# Mutating a minibinder against a bacterial esterase

A histidine on a helix, with a methionine and a phenylalanine nearby, marks the binding site on our target, an esterase from Cellulomonas bogoriensis. All structures and binding effects described here are computed, not measured.

Target sequence: MARLVYVDSGPLPNGMAQADFEGPDARAANQDLVRAHGDGWRLPPPPWATLAAEVPEVDDATVAALVEGSQPQPWLSATQPVALTDAWTRLPRTGVLCSFSLDQLQQMAPHAPAFAHMVDGDWTYVELPTWHWPMLSRPGALAAVLDQVSRETVAPVG

Starting binder, 94 residues: LLKEIAEEFLKKYSRKYDIEPDYTILESTNQLFVIAKVKDKDSGEKISALFQITDLAGRLSVNLWNSDGSYVSEVGEEFRKAFKEFLEEELAKR

At the start, the binder's F33, I35 and L50 rest on that patch, the target's M108, H111 and F115. On the binder's second helix, R80 and K84 form salt bridges with target D25. Every mutation below is in the binder, and each design is built from and compared with the reference, the best design so far.

1. S28→D/R80→N is predicted to be strongly unfavorable for binding. R80 pairs its positive charge with target D25, whereas the shorter, neutral asparagine only grazes it. On the first strand, position 28 gives up its faint contact with target S99 and F100, and neighboring L26 and E27 lose contacts too. The missing salt bridge is a plausible cause, but either mutation could contribute.

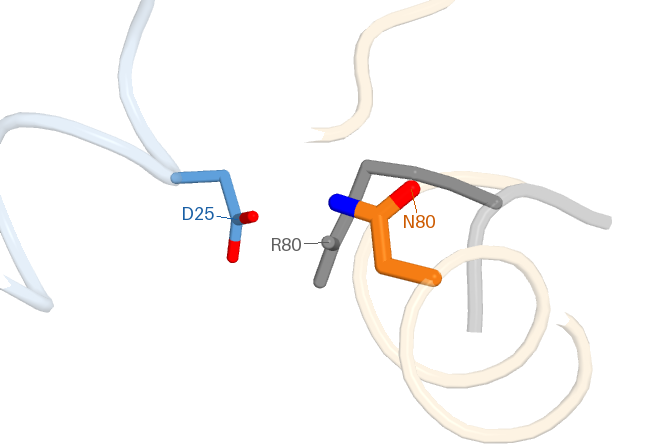
R80→N beside target D25, with the old binder overlaid on the new pose, the old side chain gray, the new one orange and the target blue. Only one of the repeated predictions is pictured each time, with dashes for its possible hydrogen bonds; the text follows the consensus of the predictions, so the two can differ.

2. Predicted binding for the F33→W/R59→Y variant is weaker than for the reference. Tryptophan sits against target M108 and F115 as phenylalanine does, while tyrosine trades a hydrogen bond to target N30 for packing against D25 and A29. Binder L50 loses target F115, so the larger ring at 33 may crowd this patch.

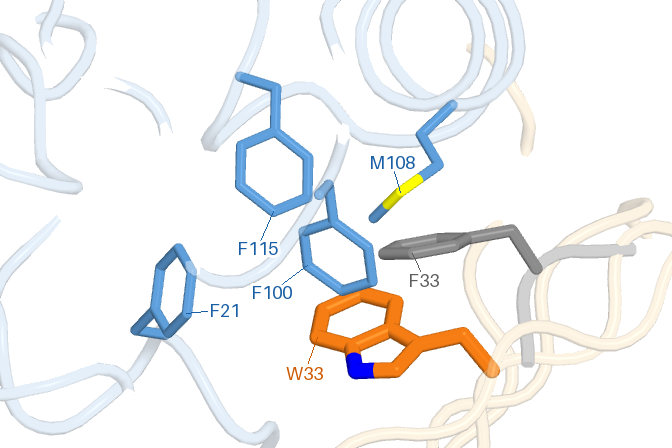
F33→W among target F21, F100, M108 and F115.

3. T24→H/L26→G/E27→L is expected to bind far more loosely. In the reference, these first-strand residues line a target helix: T24 brushes target Q107, L26 lies against it, and E27 makes a backbone hydrogen bond with target Q104. The variant cannot be placed reliably, so its contacts are unknown. Glycine removes a packing side chain and may also loosen the strand.

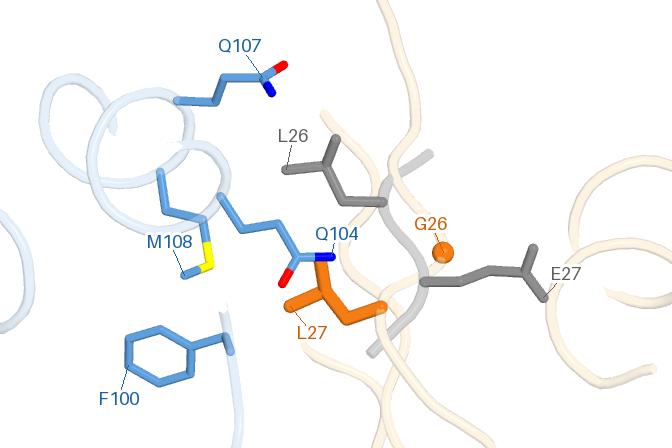
E27→L and L26→G overlaid on the reference pose, near target F100, Q104, Q107 and M108.

4. When F33→Y/L50→K/S61→D is introduced, the modelled complex is much weaker, and no dependable pose emerges. F33 and L50 normally share target M108 and F115, and lysine would bring a charge into that nonpolar cluster. S61 lies near target E22, which could repel an aspartate. Both explanations are inferences from the old contacts.

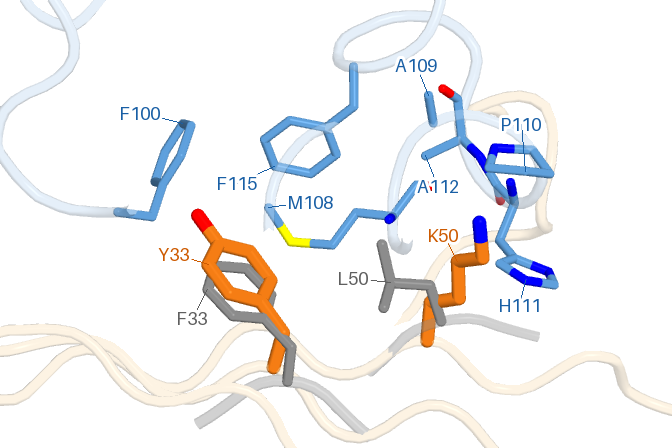
L50→K and F33→Y overlaid on the reference pose, near target F100, M108, H111 and F115.

5. Modelling suggests that with Q52→L/L56→Q/K84→S the binder loses affinity. Serine keeps neither the salt bridge nor the packing that K84 makes with target D25, and binder E77 now sits near that like charge. Position 52 loses its light touch on target F21, while 56 remains marginal. Poorer charge pairing around target D25 is a likely contributor.

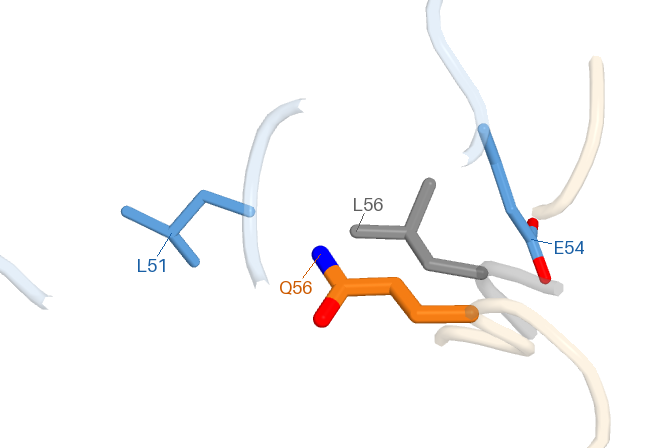
L56→Q near target L51 and E54, with the old binder overlaid on the new pose.

6. The computed effect of E27→F/S48→K/Y71→F is strongly unfavorable. All three original residues take part in hydrogen bonds: E27 with target Q104, S48 with target H111, and Y71 with the backbone of target D20. Phenylalanine lacks tyrosine's hydroxyl, and lysine is much longer than serine. Without a trustworthy pose, however, the cause stays open.

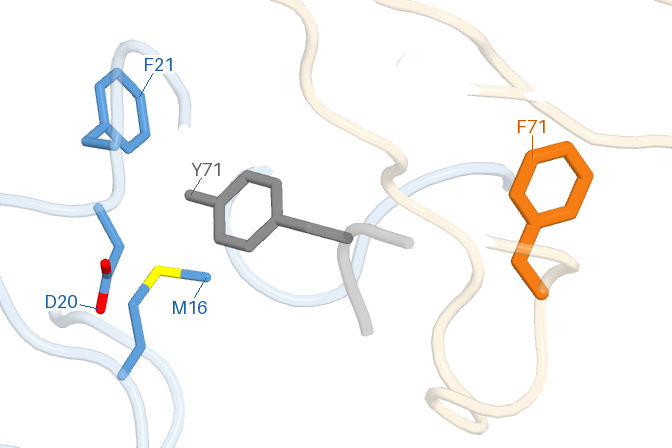
Y71→F overlaid on the reference pose, near target M16, D20 and F21.

7. Predicted binding strength for A57→E/R80→N falls far below the reference, and the binder's placement is uncertain. The small A57 tucks against target T50 and L51, where a charged glutamate may fit poorly. As in design 1, the arginine that pairs with target D25 is removed, though neither design isolates that change.

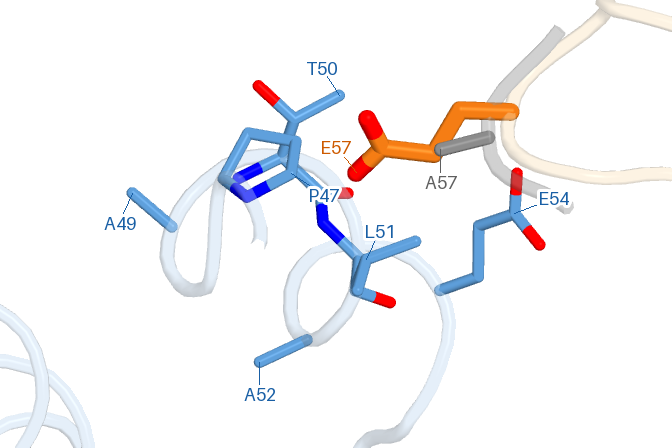
A57→E overlaid on the reference pose, near target T50, L51 and E54.

8. S61→N/W65→H is expected to bind more tightly than the reference. On the fourth strand, serine hardly reaches target E22, whereas asparagine hydrogen-bonds to its backbone. Histidine keeps tryptophan's contact with target A112 but exchanges M16 and A114 for F21 and F115. Elsewhere, binder S28 and F33 gain target F100, and binder Q31 bonds to target S99, although binder R59 loses its hydrogen bond. The longer amide and smaller ring may together seat the sheet better. Both mutations are carried forward.

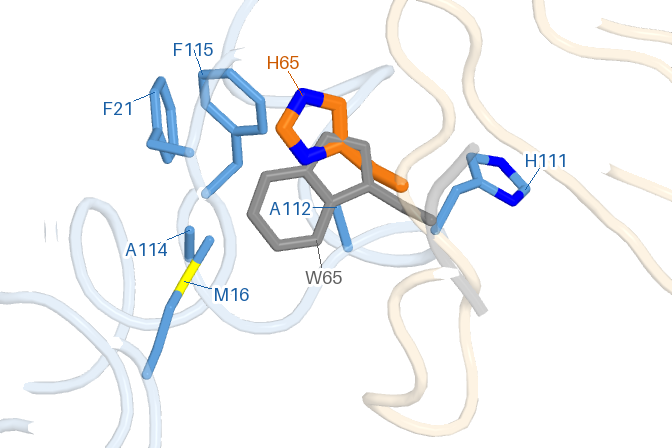
W65→H among target M16, F21, A112, A114 and F115.

9. With K39→Y/T54→I/S67→P, the modelled complex is about as tight as before. Positions 39 and 54 have no lasting target contact in either form, and proline only skims target H111, where serine packs. Binder N61 swaps its bond to target E22 for packing against target D25. These small shifts may cancel, and the reference stands.

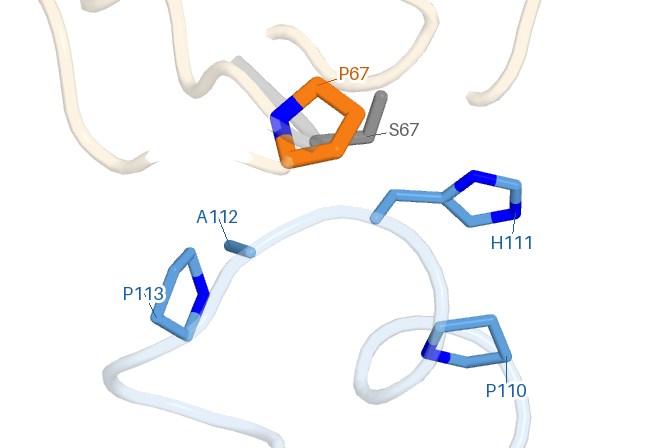
S67→P beside target P110, H111, A112 and P113.

10. Modelling suggests that Q52→K/Y71→F/R80→E costs the binder much of its affinity. K52 gains a salt bridge with target E22, and F71 spreads over target D20, F21, G23 and P24. But E80 puts a negative charge beside target D25, and the salt bridges from both 80 and 84 disappear. The charge reversal probably outweighs the new contacts.

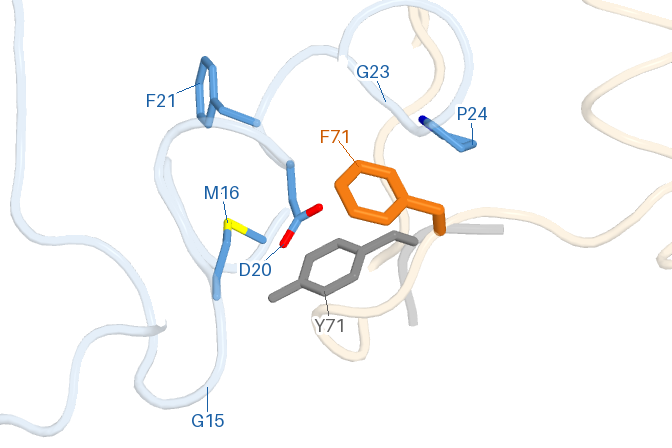
Y71→F near target M16, D20, F21, G23 and P24.

11. S28→G/Q52→H/L56→M is predicted to be favorable for binding. Glycine gives up serine's hydrogen bond to target S99 and its packing on F100. H52 stays at the fringe of target F21, and M56 lightly meets target L51 and W133, where leucine packs against L51. Binder S48 and L50 gain packing on target H111 and A112, respectively, but the contacts do not clearly explain the improvement. All three mutations join the reference.

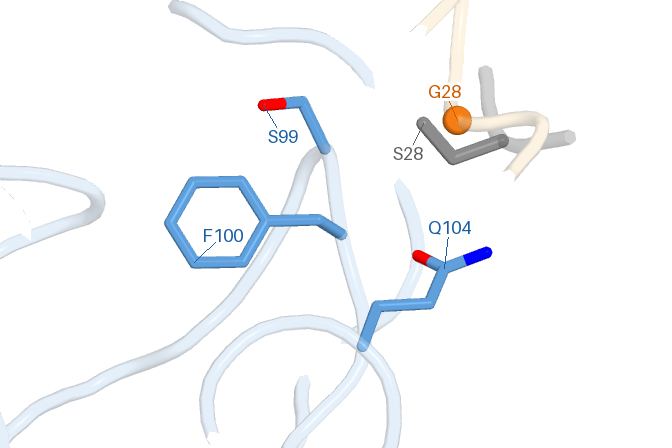
S28→G beside target S99, F100 and Q104.

12. When A49→T/N66→T/S67→P is introduced, the computed complex is tighter. Alanine scarcely reaches target H111, while threonine, with both a hydroxyl and a methyl group, hydrogen-bonds to it and packs against it. Position 66 stays peripheral, and proline, which has no backbone NH, loses serine's backbone hydrogen bond and packing with that histidine. T49 is a tempting explanation, but it is not tested alone. This design becomes the reference.

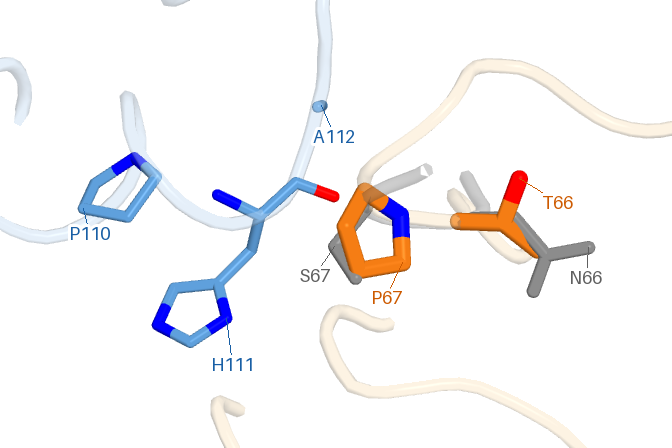
S67→P and N66→T beside target P110, H111 and A112.

13. Modelled binding strength for N30→Y/I35→M/L50→M is lower than for the reference. N30 only brushes target W131, whereas tyrosine packs on W131 and V55 and bonds to the backbone of target E54. Both methionines keep their predecessors' partners, yet binder T49 loses target H111 and binder N61 loses its packing on target D25. Flexible methionines may support this surface less well than branched side chains.

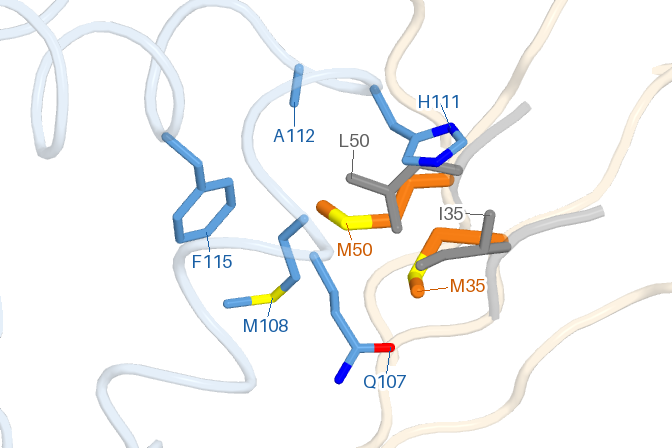
L50→M and I35→M against target Q107, M108, H111 and F115.

14. L26→Y/E27→M/D68→L is expected to bind much more loosely. Tyrosine loses leucine's packing on target Q104 and Q107. M27 reaches target F100 and M108 but drops the backbone hydrogen bond with Q104, while position 68 still only skims target P113. Binder T29 and Q31 lose their bonds to the backbone of target S99, suggesting that this edge of the sheet shifts.

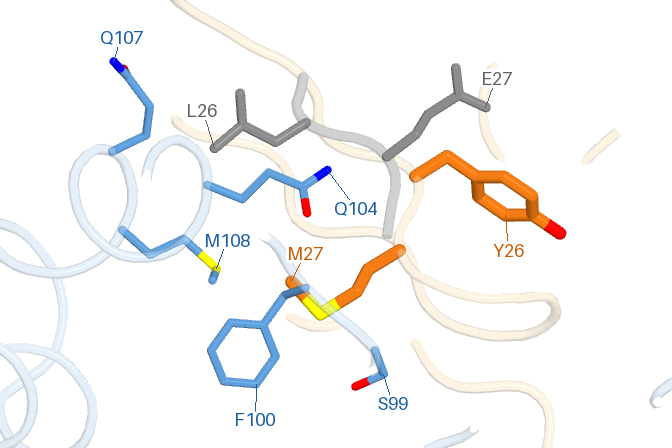
E27→M and L26→Y near target S99, F100, Q104, Q107 and M108.

15. Modelling suggests that with S14→A/V38→I/E85→K the binder roughly retains its affinity, so the reference stays. None of these positions holds a target contact before or after. Binder T49 and L50 nevertheless lose their contacts with target H111, a reason not to rest the outcomes of designs 12 and 13 on T49 alone.

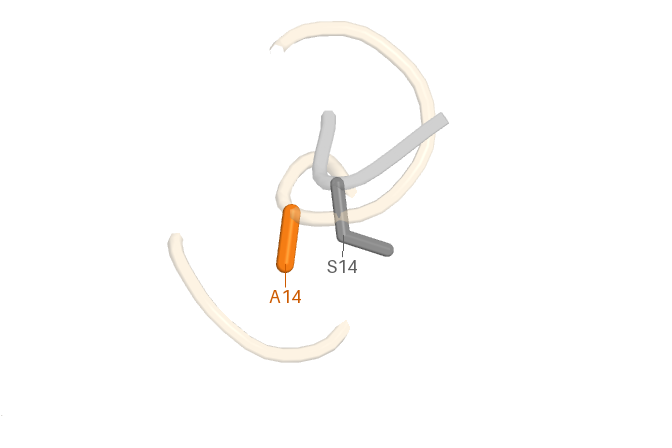
S14→A, with no target residue close enough to draw.

The best design overall is design 12, predicted to bind far better than the start, with a confidently modelled interface. It carries S28→G/A49→T/Q52→H/L56→M/S61→N/W65→H/N66→T/S67→P.

Final sequence: LLKEIAEEFLKKYSRKYDIEPDYTILEGTNQLFVIAKVKDKDSGEKISTLFHITDMAGRLNVNLHTPDGSYVSEVGEEFRKAFKEFLEEELAKR

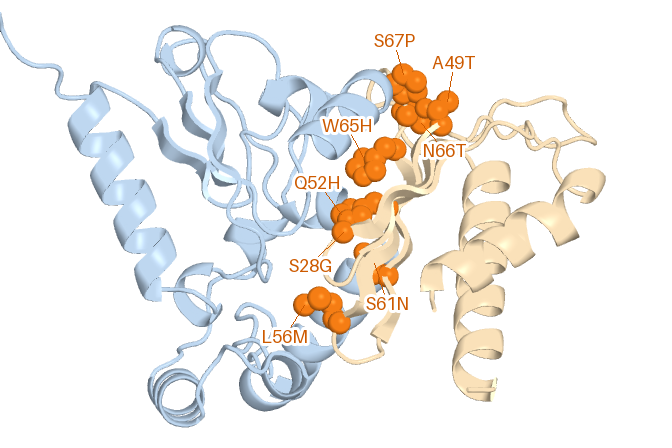
The whole final complex, with the target pale blue, the binder pale orange and side chains that differ from the start as orange spheres.

For this target, the predictions favor a nonpolar center, with binder F33, I35 and L50 covering target F100, Q107, M108, H111 and F115, and a small polar T49 beside the histidine. They favor positive side chains at 80 and 84 facing target D25, amides at 61 and 63 bonding to the target backbone between D20 and A26, and a compact ring at 65. At one edge, binder L26, E27, T29 and Q31 hold target S99, Q104 and Q107, largely through hydrogen bonds involving backbone. Elsewhere, nonpolar M56 and small A57 meet target T50, L51 and W133.

Because the mutations come in groups, the cautions are inferences. The predictions argue against removing or reversing the positive charges near target D25, placing charges at binder 50 or 57, enlarging the ring at 33, and replacing L26 and E27 together.